# Fitting a minibinder to a DUF1059 protein

An aspartate sits at the heart of this site, on a strand of the target, a DUF1059 domain-containing protein from the PVC group. Facing it is a 92-residue minibinder. All structures and binding changes here are computed predictions, not measurements.

Target sequence: MNATFGGRRTEREMTMSNLNVQLCPETGICSIVKADGHKIDLMPDEVNALRDAAGDQEAIRNALAEVDPDFAGGLEPGEIAQVSKRLK

Starting binder: SPEEIRKREQLRLKKAIGNLLIAMAQADDKKAERYKKEIESLIPKVSKNSARMLKYMLEQVDEAIGAGLSEKERKEALKFFNNLKQQLIRSQ

Computed backbone of the complex, before any changes:
Amino acid sequence: MNATFGGRRTEREMTMSNLNVQLCPETGICSIVKADGHKIDLMPDEVNALRDAAGDQEAIRNALAEVDPDFAGGLEPGEIAQVSKRLK
Amino acid sequence: SPEEIRKREQLRLKKAIGNLLIAMAQADDKKAERYKKEIESLIPKVSKNSARMLKYMLEQVDEAIGAGLSEKERKEALKFFNNLKQQLIRSQ
Repeated sequence: MNATFGGRRTEREMTMSNLNVQLCPETGICSIVKADGHKIDLMPDEVNALRDAAGDQEAIRNALAEVDPDFAGGLEPGEIAQVSKRLK
Repeated sequence: SPEEIRKREQLRLKKAIGNLLIAMAQADDKKAERYKKEIESLIPKVSKNSARMLKYMLEQVDEAIGAGLSEKERKEALKFFNNLKQQLIRSQ
């Protein structure tokens, strides 16, 4: 069995701005919650896709829109930058 | 009522996941496959976000069942699945 189970040693990030971004070290799933309560859970390969898109605001918005277009469409550019920074 | 139906289906899902994890702990692949199928039948009845998490869980279950895990590896996989179960419950 490949060691694909469980997130590894990612510590929780301090919440900044309007978003709560938390990466679970046990599962590798990242939860992002907007101020209005809209929540999305990203699977580990989706988290990696966002990391690969870091520094490109449109690439990040597009990757999120693949998961939930309504969630992605409502993000401000500063929130997108926060996601990129938190997932580095 | 729609609310009672939703609560009933959430309980069915929670029980099916719990039973899946018990079957995996027992290395009972036949039981695990049965509960995996029950979870699959519930996927159309949950939120889009929960459905994505369940599909991810079931993919990982398939890998674990097919891998011939050692006892140590099975224990580690169950820790992962228990954590994933808790995240799924919290996301509902």

That aspartate is target D41, met by binder N49, R52 and M53 on helix 3 and S91 in a loop. Binder Y56 lies against target I29, M43 and P44, while helix 4 brings F80, N83 and Q87 to a patch formed by target C24, E26, T27 and I29. Each candidate is made from, and compared with, the best design so far, called the reference.

## 1. N49D + A67G

True or false: N49D + A67G is predicted to bind less tightly than the reference? True, so both are dropped.

Binder N49 hydrogen-bonds to target D41, while A67, also on helix 3, has no steady contact. The candidate cannot be placed reliably. Repulsion between aspartates is plausible, but glycine may also loosen the helix.

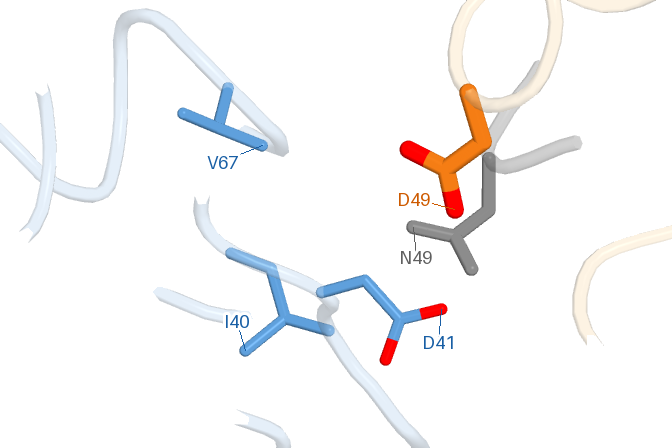
N49D near target I40, D41 and V67, with the old side chain gray, the new one orange and target residues blue. The close-ups each come from a single predicted structure, whose polar contacts are dashed; the discussion ignores those that don't recur across predictions.

## 2. Q87R

Is the Q87R candidate expected to hold the target as well as before? No, it holds less well.

Binder Q87 rests against target C24, T27 and I29 and hydrogen-bonds to T27. No dependable arrangement emerges with arginine, which may be too long and charged for this partly nonpolar patch.

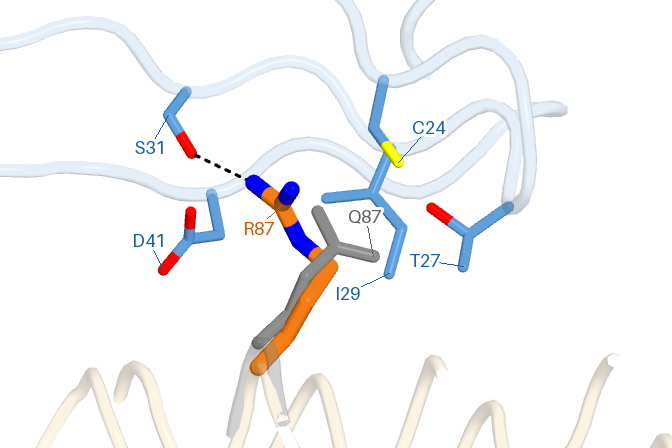
Q87R with target C24, T27 and I29.

## 3. K48L + N83G

Should K48L + N83G go into affinity maturation? No, the pair seems to undermine predicted binding.

On helix 3, binder K48 only grazes target V67 and P69, while binder N83 leans on target E26. The candidate's placement is uncertain. Glycine removes a contacting side chain and may destabilize helix 4, though neither mutation is tested alone.

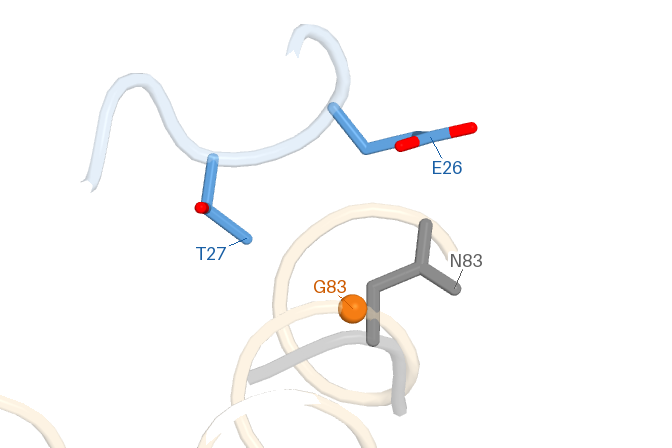
N83G beside target E26 and T27.

## 4. N49D + A67M

A colleague expects N49D + A67M to bind more poorly than the reference; does the prediction agree? Yes, it does.

Binder A67 has no regular target partner, and the complex is again unresolved. Similar losses with glycine or methionine there suggest that the shared N49D is responsible, perhaps by spoiling hydrogen bonds to target D41.

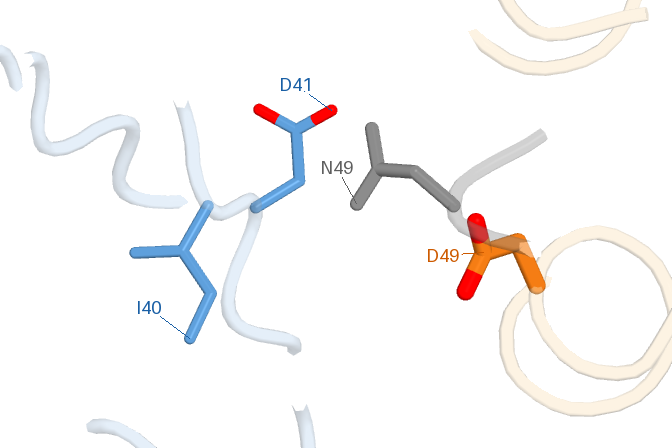
N49D facing target I40 and D41.

## 5. R90E

True or false: R90E loosens predicted binding? False, it tightens it, and this candidate becomes the reference.

Binder R90, at the end of helix 4, scarcely reaches target K39, whereas E90 makes a backbone hydrogen bond to it. Replacing a positive charge with a negative one near lysine probably helps too, although no salt bridge appears.

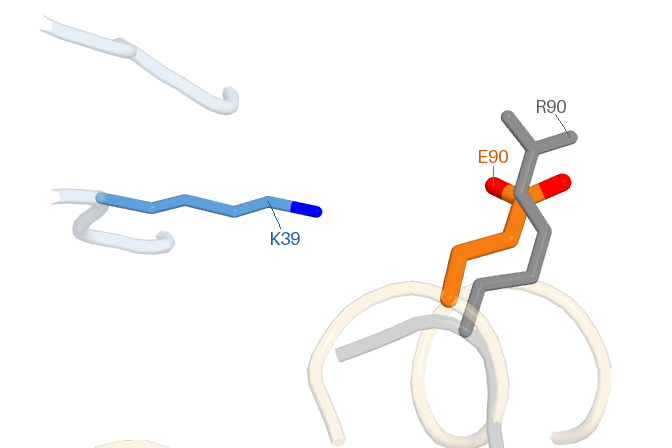
R90E next to target K39.

## 6. R52Y

Does the R52Y candidate still hold on as well? No, its computed grip is far weaker.

Binder R52 forms a salt bridge with target E46, hydrogen-bonds to the D41 backbone and touches V67. Tyrosine yields no trustworthy placement, plausibly because its neutral ring cannot replace arginine's charge and flexible reach.

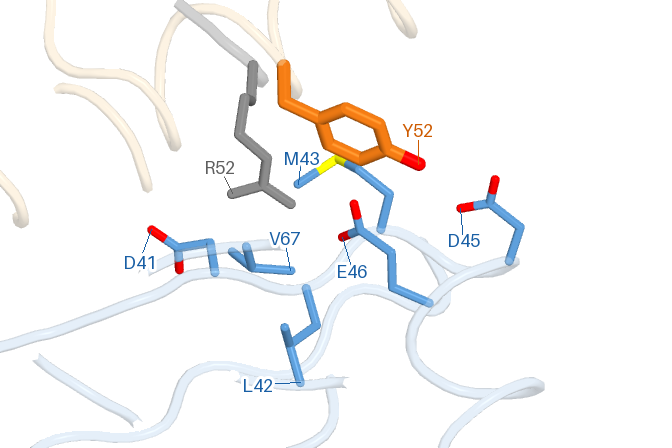
R52Y laid onto the earlier design's pose, with target D41, E46 and V67.

## 7. S91D

Should S91D be carried forward? No, it appears to weaken modelled binding.

Binder S91 hydrogen-bonds to target K39 and D41. Aspartate gains a salt bridge with K39 but brings its negative charge close to D41, and that repulsion seems to outweigh the gain.

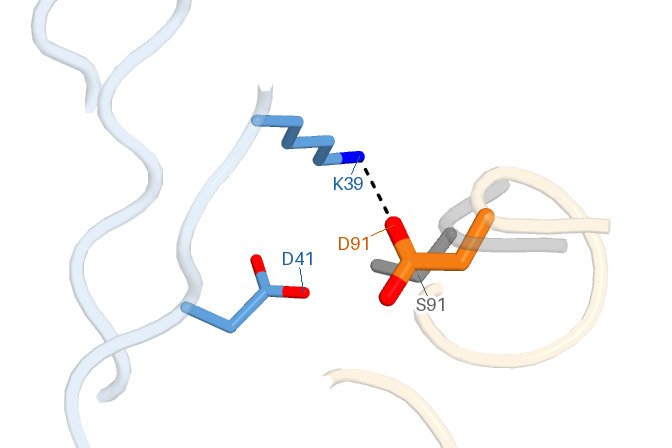
S91D with target K39 and D41.

## 8. N83Q + L84S

Is a colleague justified in thinking that N83Q + L84S binds more poorly? No, predicted binding is comparable, and the reference stays.

On helix 4, binder Q83 reaches target C24 and T27 as well as E26, while S84 gives up leucine's faint touch on I29. Binder Y56 gains a hydrogen bond to the target T27 backbone, but binder N49 loses its packing against target D41 and its bond to that backbone. These shifts may cancel.

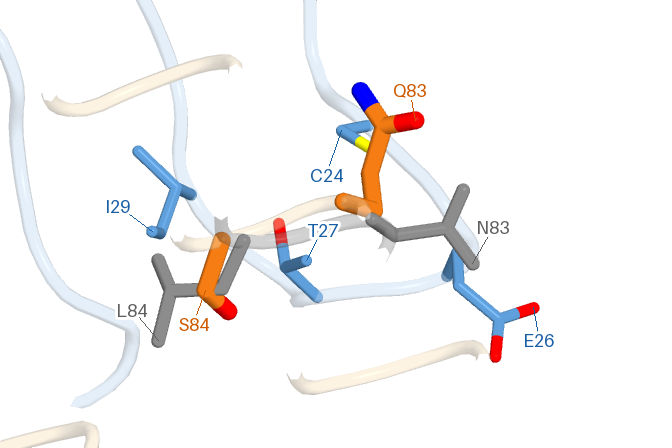
N83Q + L84S near target C24, E26, T27 and I29.

## 9. Y56W

True or false: the Y56W candidate binds less tightly than the reference? False, it is predicted to bind more tightly, and Y56W is kept alongside R90E.

Binder W56 covers target I29, M43 and P44 as tyrosine does, and binder R52 now also meets M43. The larger ring probably buries this hydrophobic surface more fully.

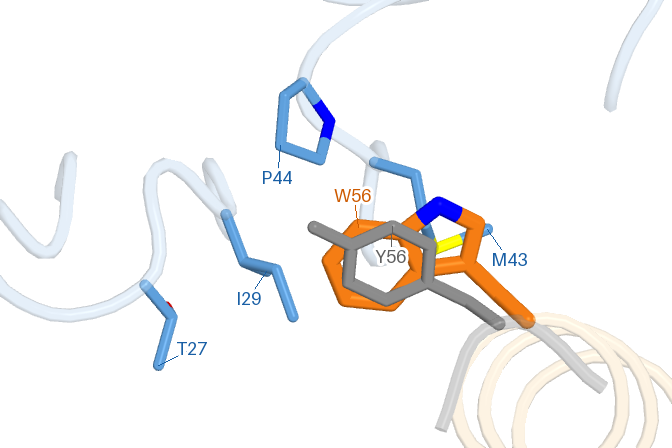
Y56W with target I29, M43 and P44.

## 10. M53L + Q87I

With M53L + Q87I, does the binder hold on as well as before? Yes, and far better in the prediction, so both join the reference.

Binder L53 keeps methionine's contact with target D41 but not M43. Binder I87 retains target C24 and trades T27, hydrogen bond included, for I29. The backbone bond from binder E90 to target K39 also reappears. A better nonpolar match at position 87 is plausible, but the mutations' contributions cannot be separated.

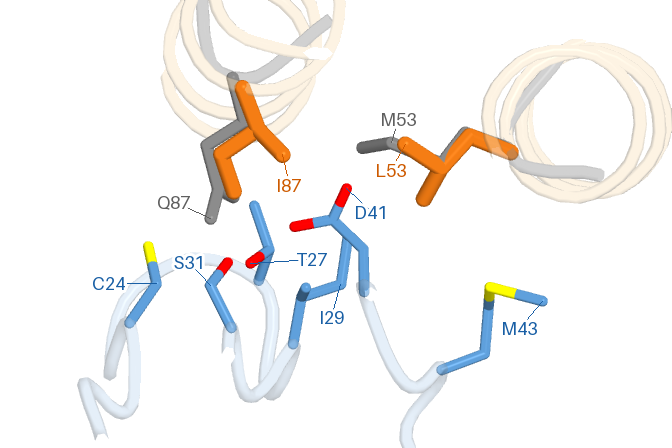
M53L + Q87I among target C24, T27, I29, D41 and M43.

## 11. R52H

Does R52H belong in affinity maturation? No, it seems to undermine predicted binding severely.

Binder R52 spans target M43, V67, E46 and the D41 backbone. Histidine leaves the complex without a reliable arrangement. Shorter and mostly uncharged, it probably cannot sustain the salt bridge to E46.

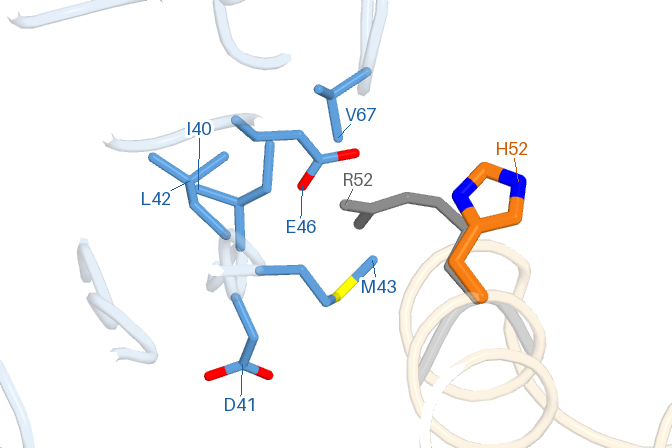
R52H overlaid on the earlier design's pose, near target D41, M43, E46 and V67.

## 12. R52N

Is it true, as a colleague suspects, that the R52N candidate binds more poorly? Yes, its computed binding is far poorer.

No convincing placement is found. Asparagine can donate hydrogen bonds, so polarity alone seems insufficient. Linking the target's D41 backbone to E46 likely takes arginine's length and charge.

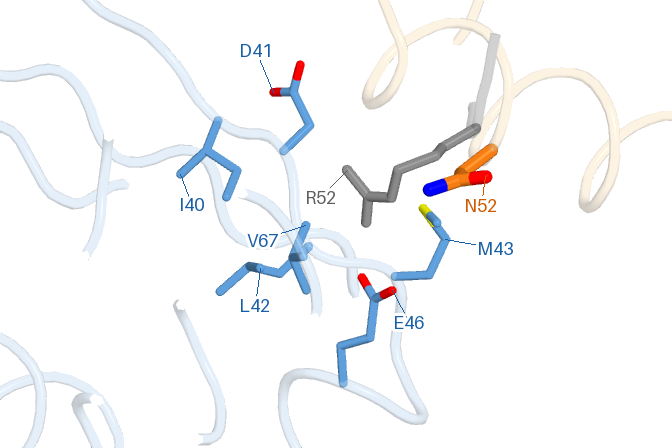
R52N superposed on the earlier design's pose, with target D41, M43, E46 and V67.

## 13. L53I + W56F

True or false: L53I + W56F lowers predicted affinity? True, and by a large margin.

Binder I53 still meets target D41, and F56 still covers target I29, M43 and P44. Helix 4 gains contacts with target C24 and T27, but binder N49 loses target I40 and binder R52 loses target M43. The smaller ring or isoleucine's branching near the backbone may seat helix 3 less well, though the contacts hardly explain so large a drop.

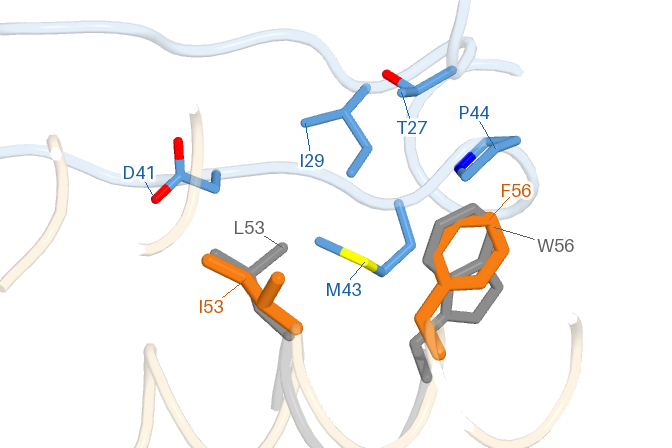
L53I + W56F beside target I29, D41, M43 and P44.

## 14. L84W

Does the L84W candidate keep its hold on the target? Not fully, as it is predicted to hold less well.

Leucine and tryptophan alike merely brush target T27 and I29, so the extra bulk adds no real contact. Binder R52 meanwhile loses target M43, perhaps reflecting a shift in how the binder sits.

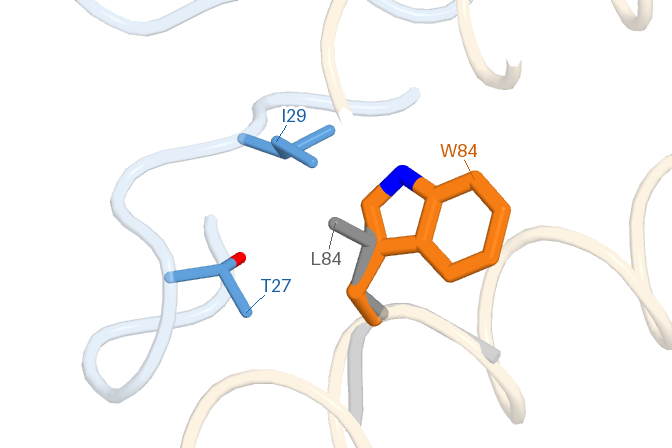
L84W near target T27 and I29.

## 15. N49K

Should N49K be adopted? No, it seems to reduce modelled affinity.

Binder N49 nestles against target I40 and D41, hydrogen-bonding to the latter's side chain and backbone. Lysine bonds instead to the target K39 backbone, and binder E90 loses its bond to K39. No salt bridge to D41 forms, suggesting that geometry matters more here than opposite charge.

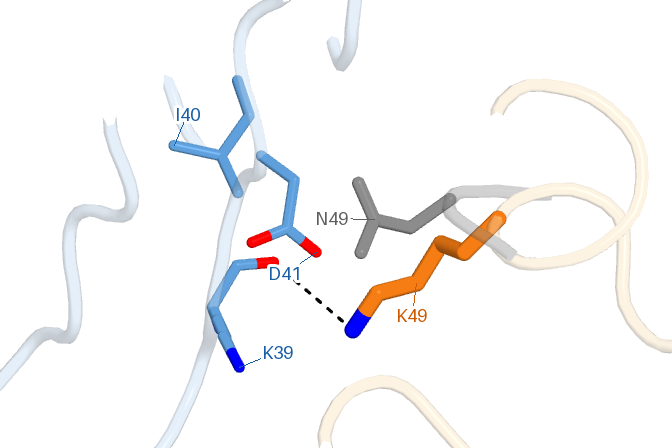
N49K with target K39, I40 and D41.

## 16. I87M

A colleague thinks I87M makes binding poorer; is that so? Yes, predicted binding is far weaker.

Binder M87 keeps isoleucine's contacts with target C24 and I29 and adds T27, yet binder E90 loses its backbone bond to target K39. Compact isoleucine may seat the end of helix 4 better than a longer, flexible chain.

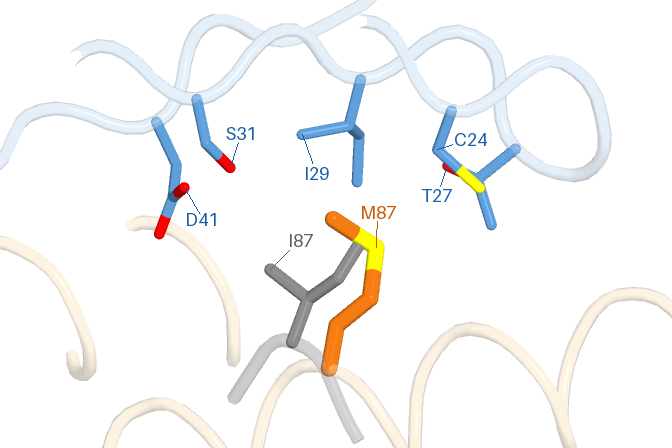
I87M facing target C24, T27 and I29.

## 17. L84D + S91D

True or false: L84D + S91D is expected to bind less tightly than the reference? True, far less tightly.

In the reference, binder L84 skims target T27 and I29, and binder S91 hydrogen-bonds to target D41. The candidate cannot be positioned with confidence. S91D, unfavorable alone in candidate 7, may repel D41 again, while L84D may unsettle helix 4.

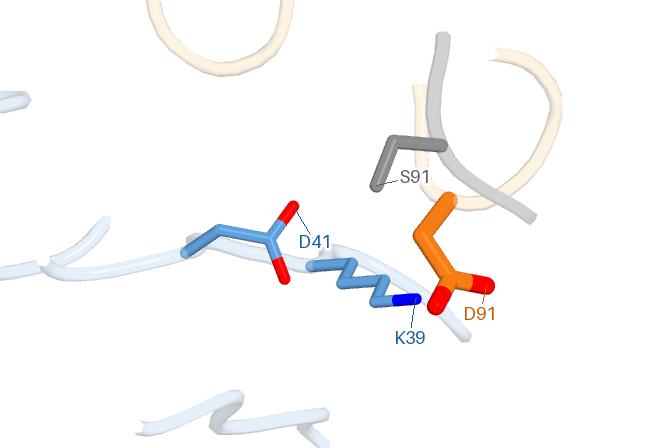
S91D laid onto the earlier design's pose, beside target K39 and D41.

## What this target wants

The best design is candidate 10, carrying M53L + Y56W + Q87I + R90E. It is predicted to bind far better than the start, with a confidently modelled interface.

Final binder: SPEEIRKREQLRLKKAIGNLLIAMAQADDKKAERYKKEIESLIPKVSKNSARLLKWMLEQVDEAIGAGLSEKERKEALKFFNNLKQILIESQ

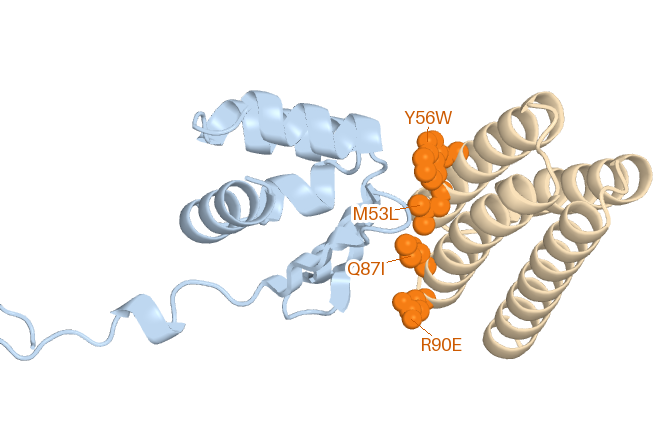
The whole final complex, with the target pale blue, the binder pale orange and side chains that differ from the start as orange spheres.

On binder helix 3, the predictions favor asparagine at 49 to hydrogen-bond with target D41, arginine at 52 to link that residue's backbone with target E46, and tryptophan at 56 over target I29, M43 and P44. They favor leucine at 53 together with isoleucine at 87, the latter against target C24 and I29. Binder F80 and N83 rest on target T27 and E26, while glutamate at 90 and a small, neutral serine at 91 suit target K39 and D41.

The predictions argue against replacing binder R52, placing a charge at 49 or an acid at 91, using long, flexible side chains at 87, adding bulk at 84, or pairing isoleucine at 53 with a smaller ring at 56.